# Tuning an antibody Fv against a Catellatospora cupin

A tryptophan, at the end of a short stretch of strand, is the landmark of this site on a cupin domain-containing protein from Catellatospora. Around it lie a leucine, two glutamines and loops rich in proline and charged residues.

Target: MGELNPAQTVIRLPDQIAWQAPPDAPPRSVEMATLAGSEDADGIYLVLMKWYPGFMSAPHLYRTDRLCVVLSGVWWCNSGPDFDPDRAVAAYPNSYVRRVAGTPHYDGARPDALEPAVIAISGLGPVEQQWVDPSQPRLRRV

Starting Fv: VH: QVQLVQSGAEVRKPGASVKVSCKASGDTISFYAISWVRQAPGQGLEWMGGIVPKFGITNYAQAFQGRVTITANESTSTAYMELSSLRSEDTAIYYCARFRSAYRGLAYWGAGTLVTVSS VL: DIQMTQSPSTLSASIGDRVTITCRASEGVGIYVAWYQQKPGKAPKLLIYKTSILQSGAPSRFSGSGSGTDFTLTISSLQPDDFATYYCQQNYSGSLTFGGGTKLEIK

Co-folded model of the target and the binder:
């Protein structure tokens, strides 16, 4: 079995990915992992996002584009400022989704999902985000 | 880089209304939520409300519900706060402030507008 | 609206002291607490957001900790420039409520 020089090649196997949930989120609702860069800094970032069955984001928008690829599960996506999850569109594994800068959107996993939706997300930081209606719940059970 | 420029000091009598403006320079307000925060003499900071200018969605602190109206004009990059039925205890400095991003605190502040309510 | 209870309201300390200010939320706010410094006649200045992340330009002697309902701002070694009033604020809900403030005075 060979060994790679980490200064030349960095490999992170699935069981080595450090998933973190927001401290205030219910268990098994949403988790994130940073693979490269930082969403808080200038430059390219690469993060993973995991949506567990029955959870979605509220409508929100970013100042910059987010380029997304679905890795596993089904990611249900919608656009617009109004929360209407029954009209969301399924993005299957290997789907590409571009979240166009300045446009409102939301997404997640349906309650009948058999597994979490896992998405790779990349873009140029810093990531600046705003909620369409900050007075409403930001993480939604559906 | 972002500057929030507020309108000048105002003097009003009890029962009147006042409208304070906040103009963003160096960037537009359309993407970012704008908050209004007041501080009476010798007192702490009090969040009054805010607006998401792109969608016209407002949120007000319970203490100001019914007396405060917050609006914005995207084309001029200007937010407004109007407080009605003024009382002497409304004498305060009124600040506008803005997030850089959700959850990252109010990073940009105006210099404040003194509103004096006296009979 | 979520209430933020800050203590103490006034704190006297000497240069070089370690200073701790606390803030309690009436309900859980996760890690979404910011801290501000305000000097007389000036607008507040953001020091810390998300409980512990230091704002660009803020001195490293400032640190924050906590989660849920209980939060702490610490100044590791008090400097002359640090005598000011400090406010916590929850950034969790749509209503961005502040604590009552802590005036830090020279002993």
């Amino acid at each position: 079995m060979g060994e790679l020089n980490p200064a030349q090649t960095v490999i992170r196997l699935p069981d080595q990915i450090a998933w973190q949930a927001p401290p205030d989120a219910p268990p098994r609702s949403v988790e994130m992992a940073t693979l490269a860069g930082s969403e808080d800094a200038d430059g390219i970032y690469l993060v993973l996002m995991k949506w567990y069955p029955g959870f979605m984001s509220a409508p929100h928008l970013y100042r910059t584009d987010r380029l997304c690829v679905v890795l596993s599960g089904v990611w249900w996506c919608n656009s617009g400022p109004d929360f209407d999850p029954d009209r969301a569109v399924a993005a299957y594994p290997n789907s590409y989704v571009r979240r166009v800068a300045g446009t409102p959107h939301y997404d997640g996993a349906r309650p009948d999902a058999l597994e979490p939706a896992v998405i790779a997300i990349s873009g140029l930081g810093p990531v600046e985000q705003q909620w369409v209606d900050p007075s409403q719940p930001r993480l939604r059970r559906v | 880089q972002v500057q929030l420029v507020q309108s000048g000091a105002e003097v009003r009598k009890p029962g009147a209304s006042v409208k304070v403006s906040c103009k963003a320079s160096g960037d537009t307000i359309s993407f970012y939520a704008i908050s209004w925060v007041r501080q009476a003499p010798g007192q702490g900071l009090e969040w009054m409300g805010g607006i998401v200018p792109k969608f016209g969605i407002t949120n007000y602190a319970q203490a100001f519900q019914g007396r405060v109206t917050i609006t914005a004009n995207e084309s001029t990059s200007t937010a407004y706060m109007e407080l009605s039925s003024l009382r002497s205890e409304d004498t305060a400095i009124y600040y506008c402030a803005r997030f850089r991003s959700a959850y990252r605190g109010l990073a940009y502040w105006g210099a404040g507008t003194l509103v004096t309510v006296s009979s | 609206d979520i209430q933020m209870t800050q203590s103490p309201s006034t704190l006297s300390a000497s240069i070089g002291d370690r200073v701790t200010i606390t803030c309690r939320a009436s309900e859980g706010v996760g890690i979404y607490v910011a801290w501000y410094q305000q000097k007389p006649g000036k607008a507040p200045k953001l020091l810390i957001y998300k409980t512990s992340i230091l704002q660009s330009g803020a001195p490293s002697r400032f640190s924050g900790s906590g989660s849920g309902t209980d939060f702490t701002l610490t100044i590791s070694s008090l400097q002359p420039d640090d005598f000011a009033t400090y406010y916590c604020q929850q950034n969790y809900s749509g209503s961005l409520t502040f604590g009552g403030g802590t005036k830090l005075e020279i002993k």

All structures and binding effects here are computed rather than measured, so they may be mistaken. Numbering is sequential along each chain, without an antibody scheme. Each trial modifies the reference, meaning the best design so far, initially the starting Fv.

## 1. Heavy R104Y

Heavy R104Y is predicted to be tolerated, ranking level with the reference. The CDR-H3 arginine forms a salt bridge with target D40, which tyrosine exchanges for a hydrogen bond, while heavy A102 loses its packing against target Q129. A neutral donor seems adequate here, but with no gain, arginine stays.

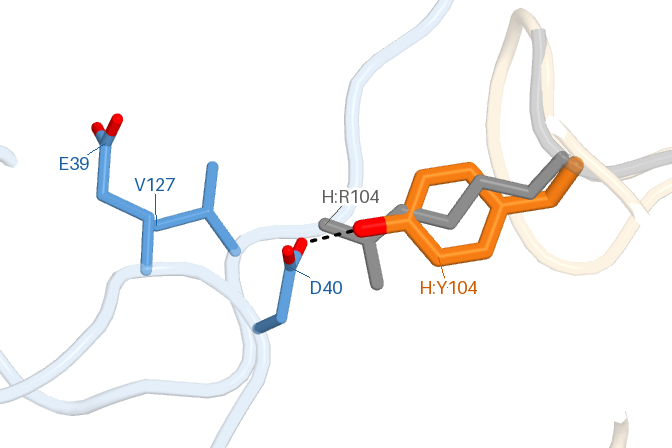
Heavy R104Y beside target E39, D40 and V127, with the old side chain gray, the new one orange and target residues blue. Only one of the repeated predictions is pictured each time, with dashes for its possible hydrogen bonds; a bond that most other predictions lack is treated as absent in the text.

## 2. Heavy F31K/A102D, light Y92R

Heavy F31K/A102D with light Y92R ranks far worse. In the reference, heavy F31 lies against target L61 to R63 and E128 to Q130, heavy A102 pairs backbones with target Q129, and light Y92 meets target D24 and R138. The variant cannot be placed reliably. Burying new charges may be costly, but no single replacement can be blamed.

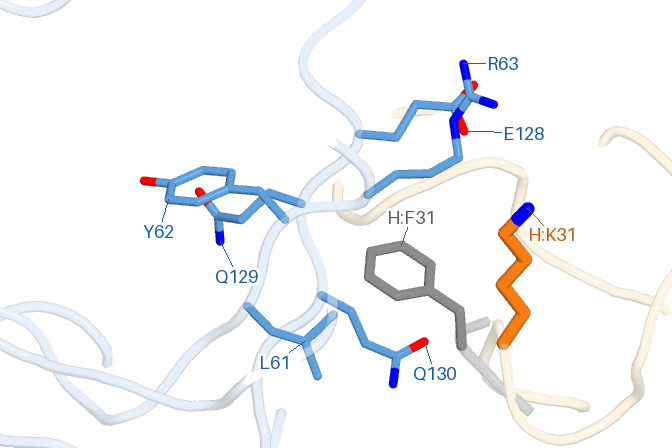
Heavy F31K with target L61 to R63 and E128 to Q130.

## 3. Heavy Y32T/F55I, light Y32G

Combining heavy Y32T/F55I with light Y32G is predicted to destabilize the complex severely. Each replacement removes a ring: heavy Y32 hydrogen-bonds to target R63 and E128, heavy F55 nestles among target L61, P81, P104 and V132, and light Y32 grazes target P22 and D24. Lost aromatic surface is a plausible cause, though the new geometry is too uncertain to inspect.

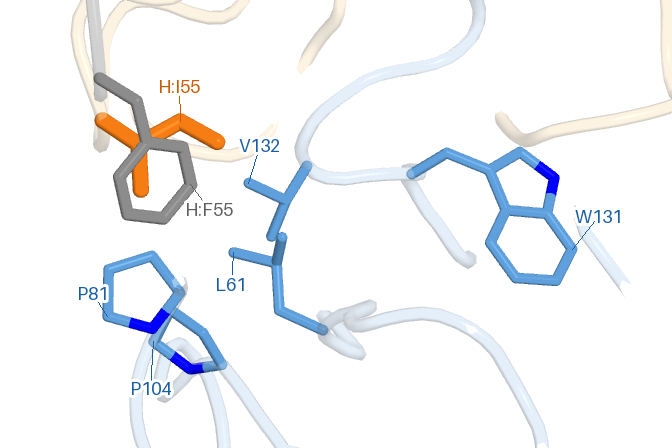
Heavy F55I among target L61, P81, P104, W131 and V132.

## 4. Light G30R

Light G30R ranks worse. The CDR-L1 glycine only skims target D24, whereas arginine rests against it. Despite the opposite charges, no salt bridge appears, so the contact may not repay the cost of confining a long, well-hydrated side chain.

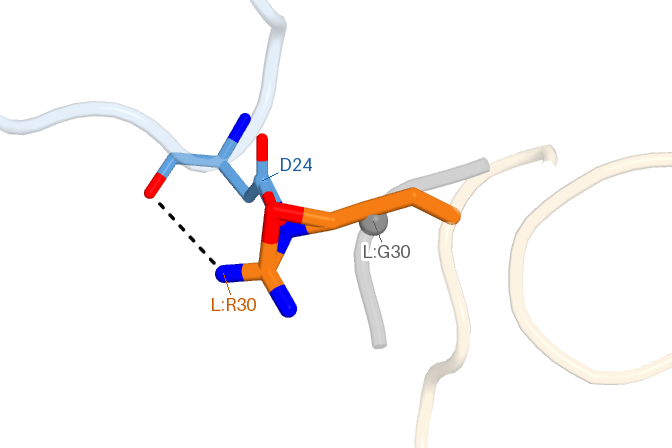
Light G30R next to target D24.

## 5. Heavy N59T

Heavy N59T leaves the ranking essentially unchanged and is not kept. Asparagine and threonine both lean on target S135 from CDR-H2, suggesting that either small polar side chain can supply this contact.

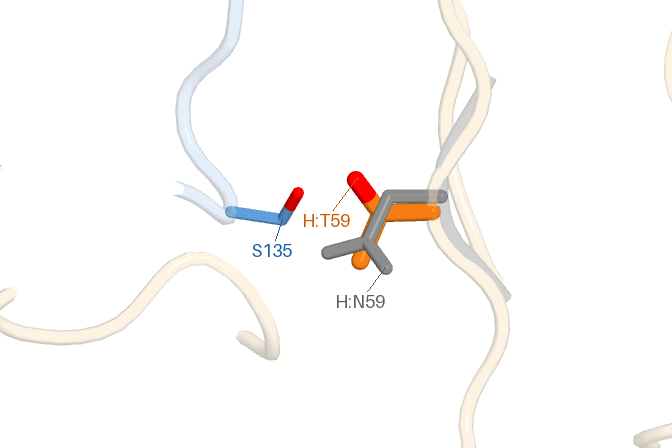
Heavy N59T beside target S135.

## 6. Heavy Y103F

Heavy Y103F is predicted to be tolerated, without displacing the reference. The CDR-H3 ring still lies against target W131 and R138, but the hydrogen bonds to both vanish with the hydroxyl. Heavy A102 also stops packing against target Q129. The ring probably does most of the work, since interfacial hydrogen bonds often merely replace bonds to water.

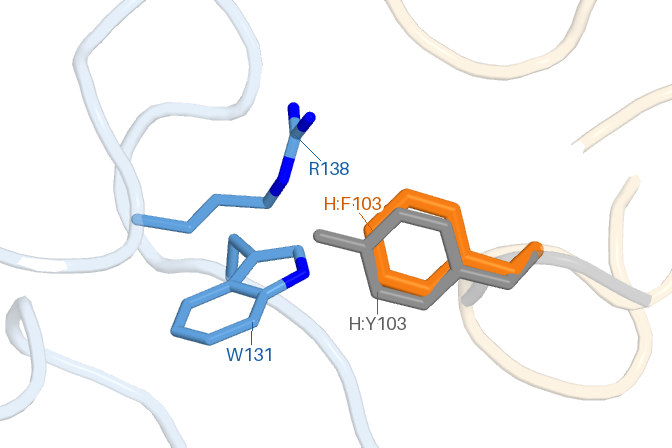
Heavy Y103F with target W131 and R138.

## 7. Heavy F31S/K54E, light G94A

With heavy F31S/K54E and light G94A, the Fv is predicted to bind much more weakly. Serine lacks the broad surface of heavy F31, and glutamate cannot donate the hydrogen bond that heavy K54 gives the target G102 backbone. Light G94 has only glancing contact with target P134, S135 and R138. No trustworthy pose emerges, and the effects cannot be separated.

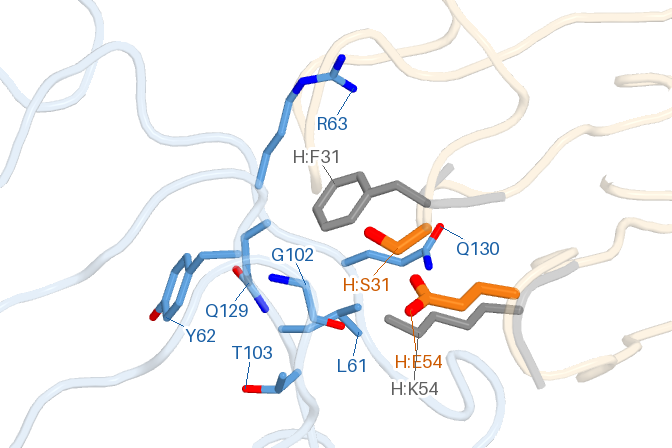
Heavy F31S/K54E laid onto the reference pose, near target L61 to R63, G102, T103, Q129 and Q130.

## 8. Heavy V52R/F55D/N59S

Heavy V52R/F55D/N59S is predicted to be highly damaging. In the reference CDR-H2, V52 touches target P134, F55 covers the patch around target L61, and N59 meets target S135. The variant's binding mode is unresolved, but putting charges against nonpolar surfaces is a likely problem.

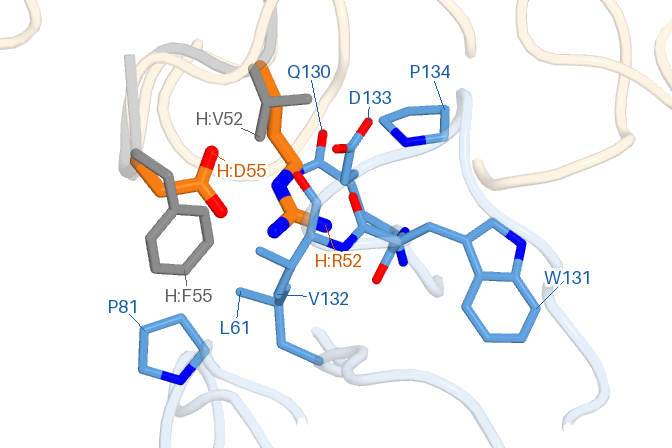
Heavy V52R/F55D laid onto the reference pose, with target L61, P81 and Q130 to P134.

## 9. Heavy F55W

Heavy F55W ranks far worse. Phenylalanine fits among target L61, P81, P104 and V132, while the tryptophan variant yields no dependable pose. Being aromatic and hydrophobic is apparently not enough, and the larger indole may not fit the available space.

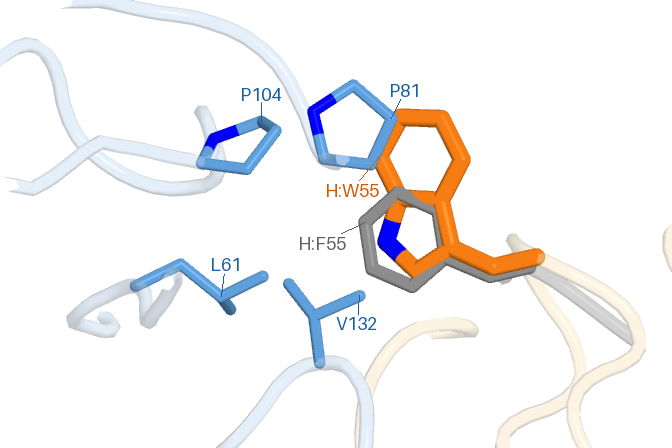
Heavy F55W among target L61, P81, P104 and V132.

## 10. Light G30A

Light G30A is predicted to stabilize the complex and joins the reference. Where glycine hardly reaches target D24, alanine contacts both P23 and D24, and nearby light Y32 gains a hydrogen bond to D24. A methyl group may fill a small gap and steady the loop without the bulk and charge that arginine brings.

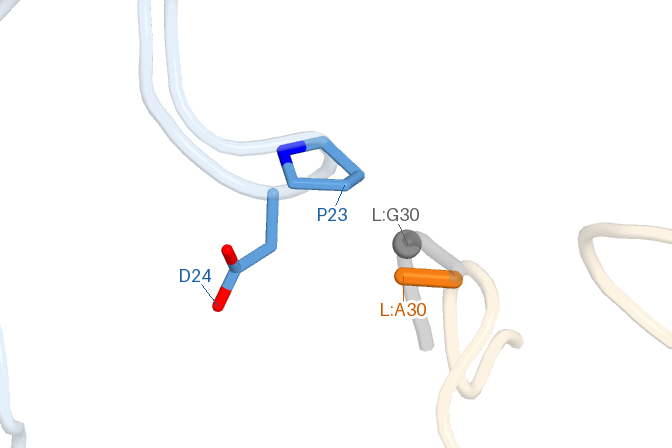
Light G30A beside target P23 and D24.

## 11. Heavy D27E/A33I/R100N

Heavy D27E/A33I/R100N ranks far worse than the updated reference. Beforehand, heavy D27 and R100 form salt bridges with target R63 and E128 respectively, and heavy A33 just brushes target Q130. Disturbed charge pairing or crowding by isoleucine could be responsible, but the variant's placement is too doubtful to tell.

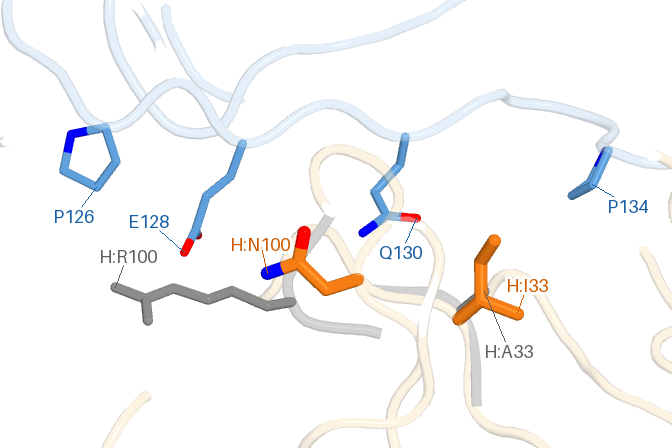
Heavy A33I/R100N laid onto the reference pose, near target P126, E128, Q130 and P134.

## 12. Heavy V52F/F55L/A102V

The heavy V52F/F55L/A102V variant is predicted to bind more weakly. Heavy F52 contacts target L61 and Q130 instead of P134, while heavy L55 keeps target P104 and V132 but loses L61 and P81. Heavy V102 retains the backbone bond to target Q129 and adds packing against Q129 and W131.

The neighbors adjust too. Heavy K54 settles against target L61 and G102, but heavy I57 and Y103 lose packing with target D133 and W131 respectively. The added bulk seems to displace existing contacts, although no replacement is isolated here.

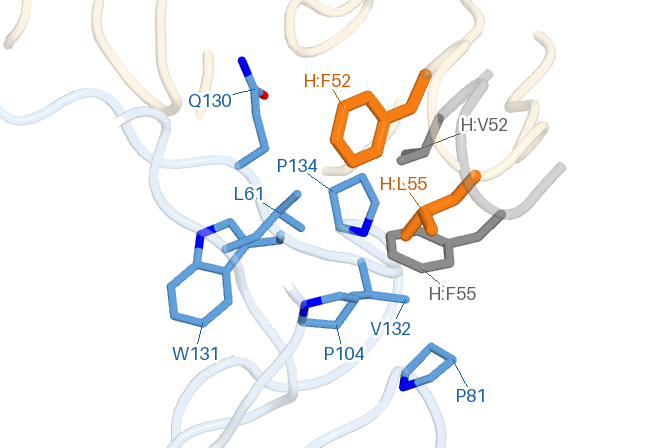
Heavy V52F/F55L with target L61, P81, P104, Q130 to V132 and P134.

## 13. Heavy F31L/I57T, light G94A

Heavy F31L/I57T with light G94A is predicted to be advantageous, and all three carry forward. Heavy L31 has a smaller footprint than phenylalanine, touching target L61 and G102. Beside it, heavy Y32 switches its hydrogen bonds from the side chains of target R63 and E128 to their backbones, and trades packing against R63 for Q130.

Heavy T57 keeps contact with target D133 and replaces isoleucine's packing against target V132 with a hydrogen bond to its backbone. Light A94 rests on target P134 and S135, which glycine only skims. Any of these could contribute. Light G94A also appears in trial 7, so a poor combination need not condemn every member.

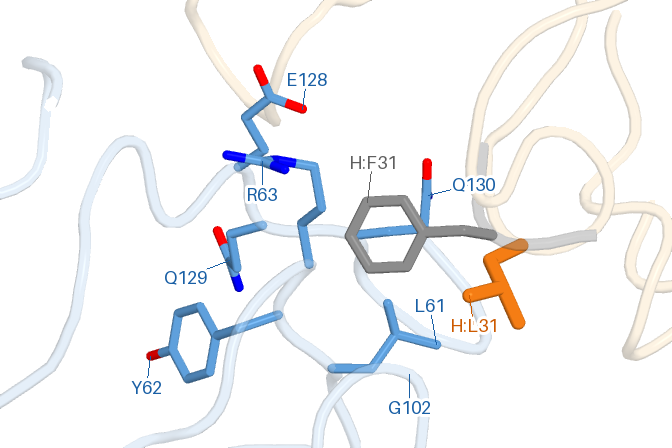
Heavy F31L with target L61 to R63, G102 and E128 to Q130.

## 14. Heavy A33L/R104Y, light S95V

Heavy A33L/R104Y plus light S95V ranks worse. Heavy L33 loses alanine's backbone hydrogen bond to target Q130, and heavy V52 also leaves Q130. Heavy Y32 gives up its bonds to the target backbone for one to the E128 side chain, while heavy K54 regains its bond to target G102.

Heavy Y104 packs against and hydrogen-bonds to target D40 in place of the salt bridge, and light position 95 makes no lasting contact either way. Since heavy R104Y alone is tolerated in the starting design, crowding at heavy 33 is a reasonable but unproven suspect.

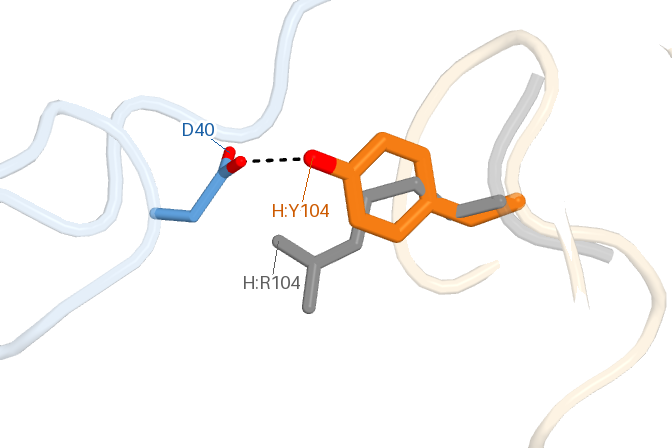
Heavy R104Y next to target D40.

## 15. Heavy Y32K

Heavy Y32K is predicted to destabilize the complex. Tyrosine lies against target L61, E128 and Q130 and bonds to the backbones of R63 and E128. Lysine holds no persistent contact, even with acidic E128 nearby. Heavy K54 recovers its bond to target G102, apparently too little to offset the lost ring and hydroxyl.

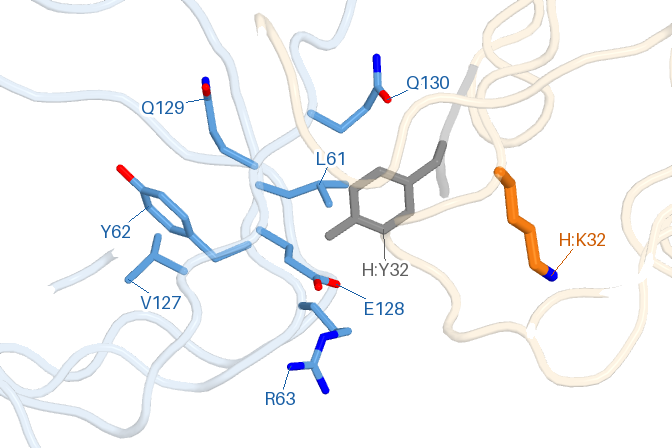
Heavy Y32K with target L61 to R63 and V127 to Q130.

## 16. Heavy F55L

On its own, heavy F55L ranks far worse. Leucine still reaches target L61 and V132 but misses P81 and P104. The disturbance spreads to CDR-H1, where heavy L31 loses target L61 and heavy Y32 loses its bonds to the target backbone. Flat rings pack well against prolines, and this phenylalanine may also help seat the neighboring loop.

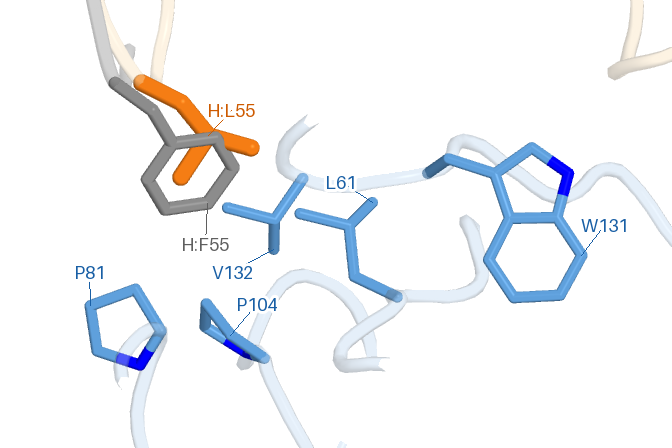
Heavy F55L among target L61, P81, P104, W131 and V132.

## 17. Heavy T28S/Y32F, light A94L

Heavy T28S/Y32F with light A94L is predicted to be damaging. Heavy S28 makes closer contact with target R63 than threonine does. Heavy F32 lies against target R63 and E128 to Q130, but loses L61 and tyrosine's hydrogen bonds. Light L94 keeps target S135 and loses P134. The missing hydroxyl and the larger leucine are both plausible causes.

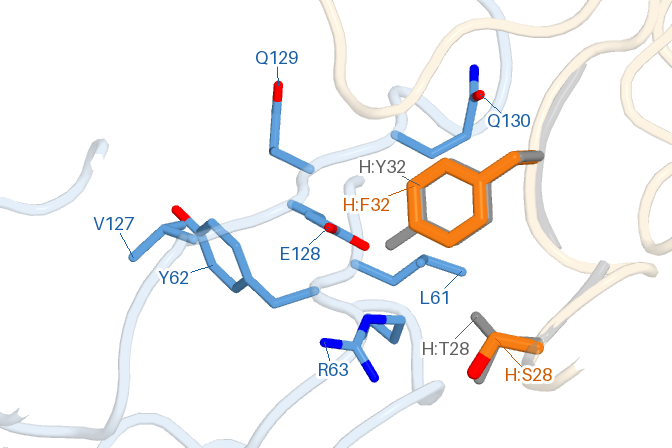
Heavy T28S/Y32F with target L61 to R63 and V127 to Q130.

## What this target wants

The best design comes from trial 13 and ranks far better than the start. It carries heavy F31L/I57T and light G30A/G94A, and its interface is predicted with confidence.

Final Fv: VH: QVQLVQSGAEVRKPGASVKVSCKASGDTISLYAISWVRQAPGQGLEWMGGIVPKFGTTNYAQAFQGRVTITANESTSTAYMELSSLRSEDTAIYYCARFRSAYRGLAYWGAGTLVTVSS VL: DIQMTQSPSTLSASIGDRVTITCRASEGVAIYVAWYQQKPGKAPKLLIYKTSILQSGAPSRFSGSGSGTDFTLTISSLQPDDFATYYCQQNYSASLTFGGGTKLEIK

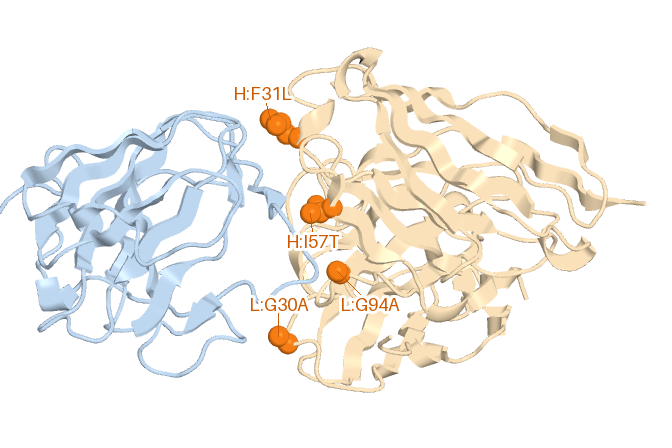
The final complex, with the target pale blue, the binder pale orange and side chains that differ from the start as orange spheres.

Most clearly, the predictions favor phenylalanine at heavy 55, against target L61, P81, P104 and V132. Both leucine and tryptophan fall far short. They also favor tyrosine at heavy 32 for packing and hydrogen bonding, with small residues at heavy 33 and 102, whose backbones bond to target Q130 and Q129.

Heavy 103 accepts tyrosine or phenylalanine against target W131 and R138, and heavy 104 accepts arginine or tyrosine beside target D40. The salt bridges from heavy D27 and R100 remain, though neither is tested alone.

Alanine is favored at light 30, beside target P23 and D24, while heavy L31, heavy T57 and light A94 are supported only as a set. Overall, the predictions discourage new charges at packing positions, resizing heavy F55, and bulky side chains where a methyl group already fits.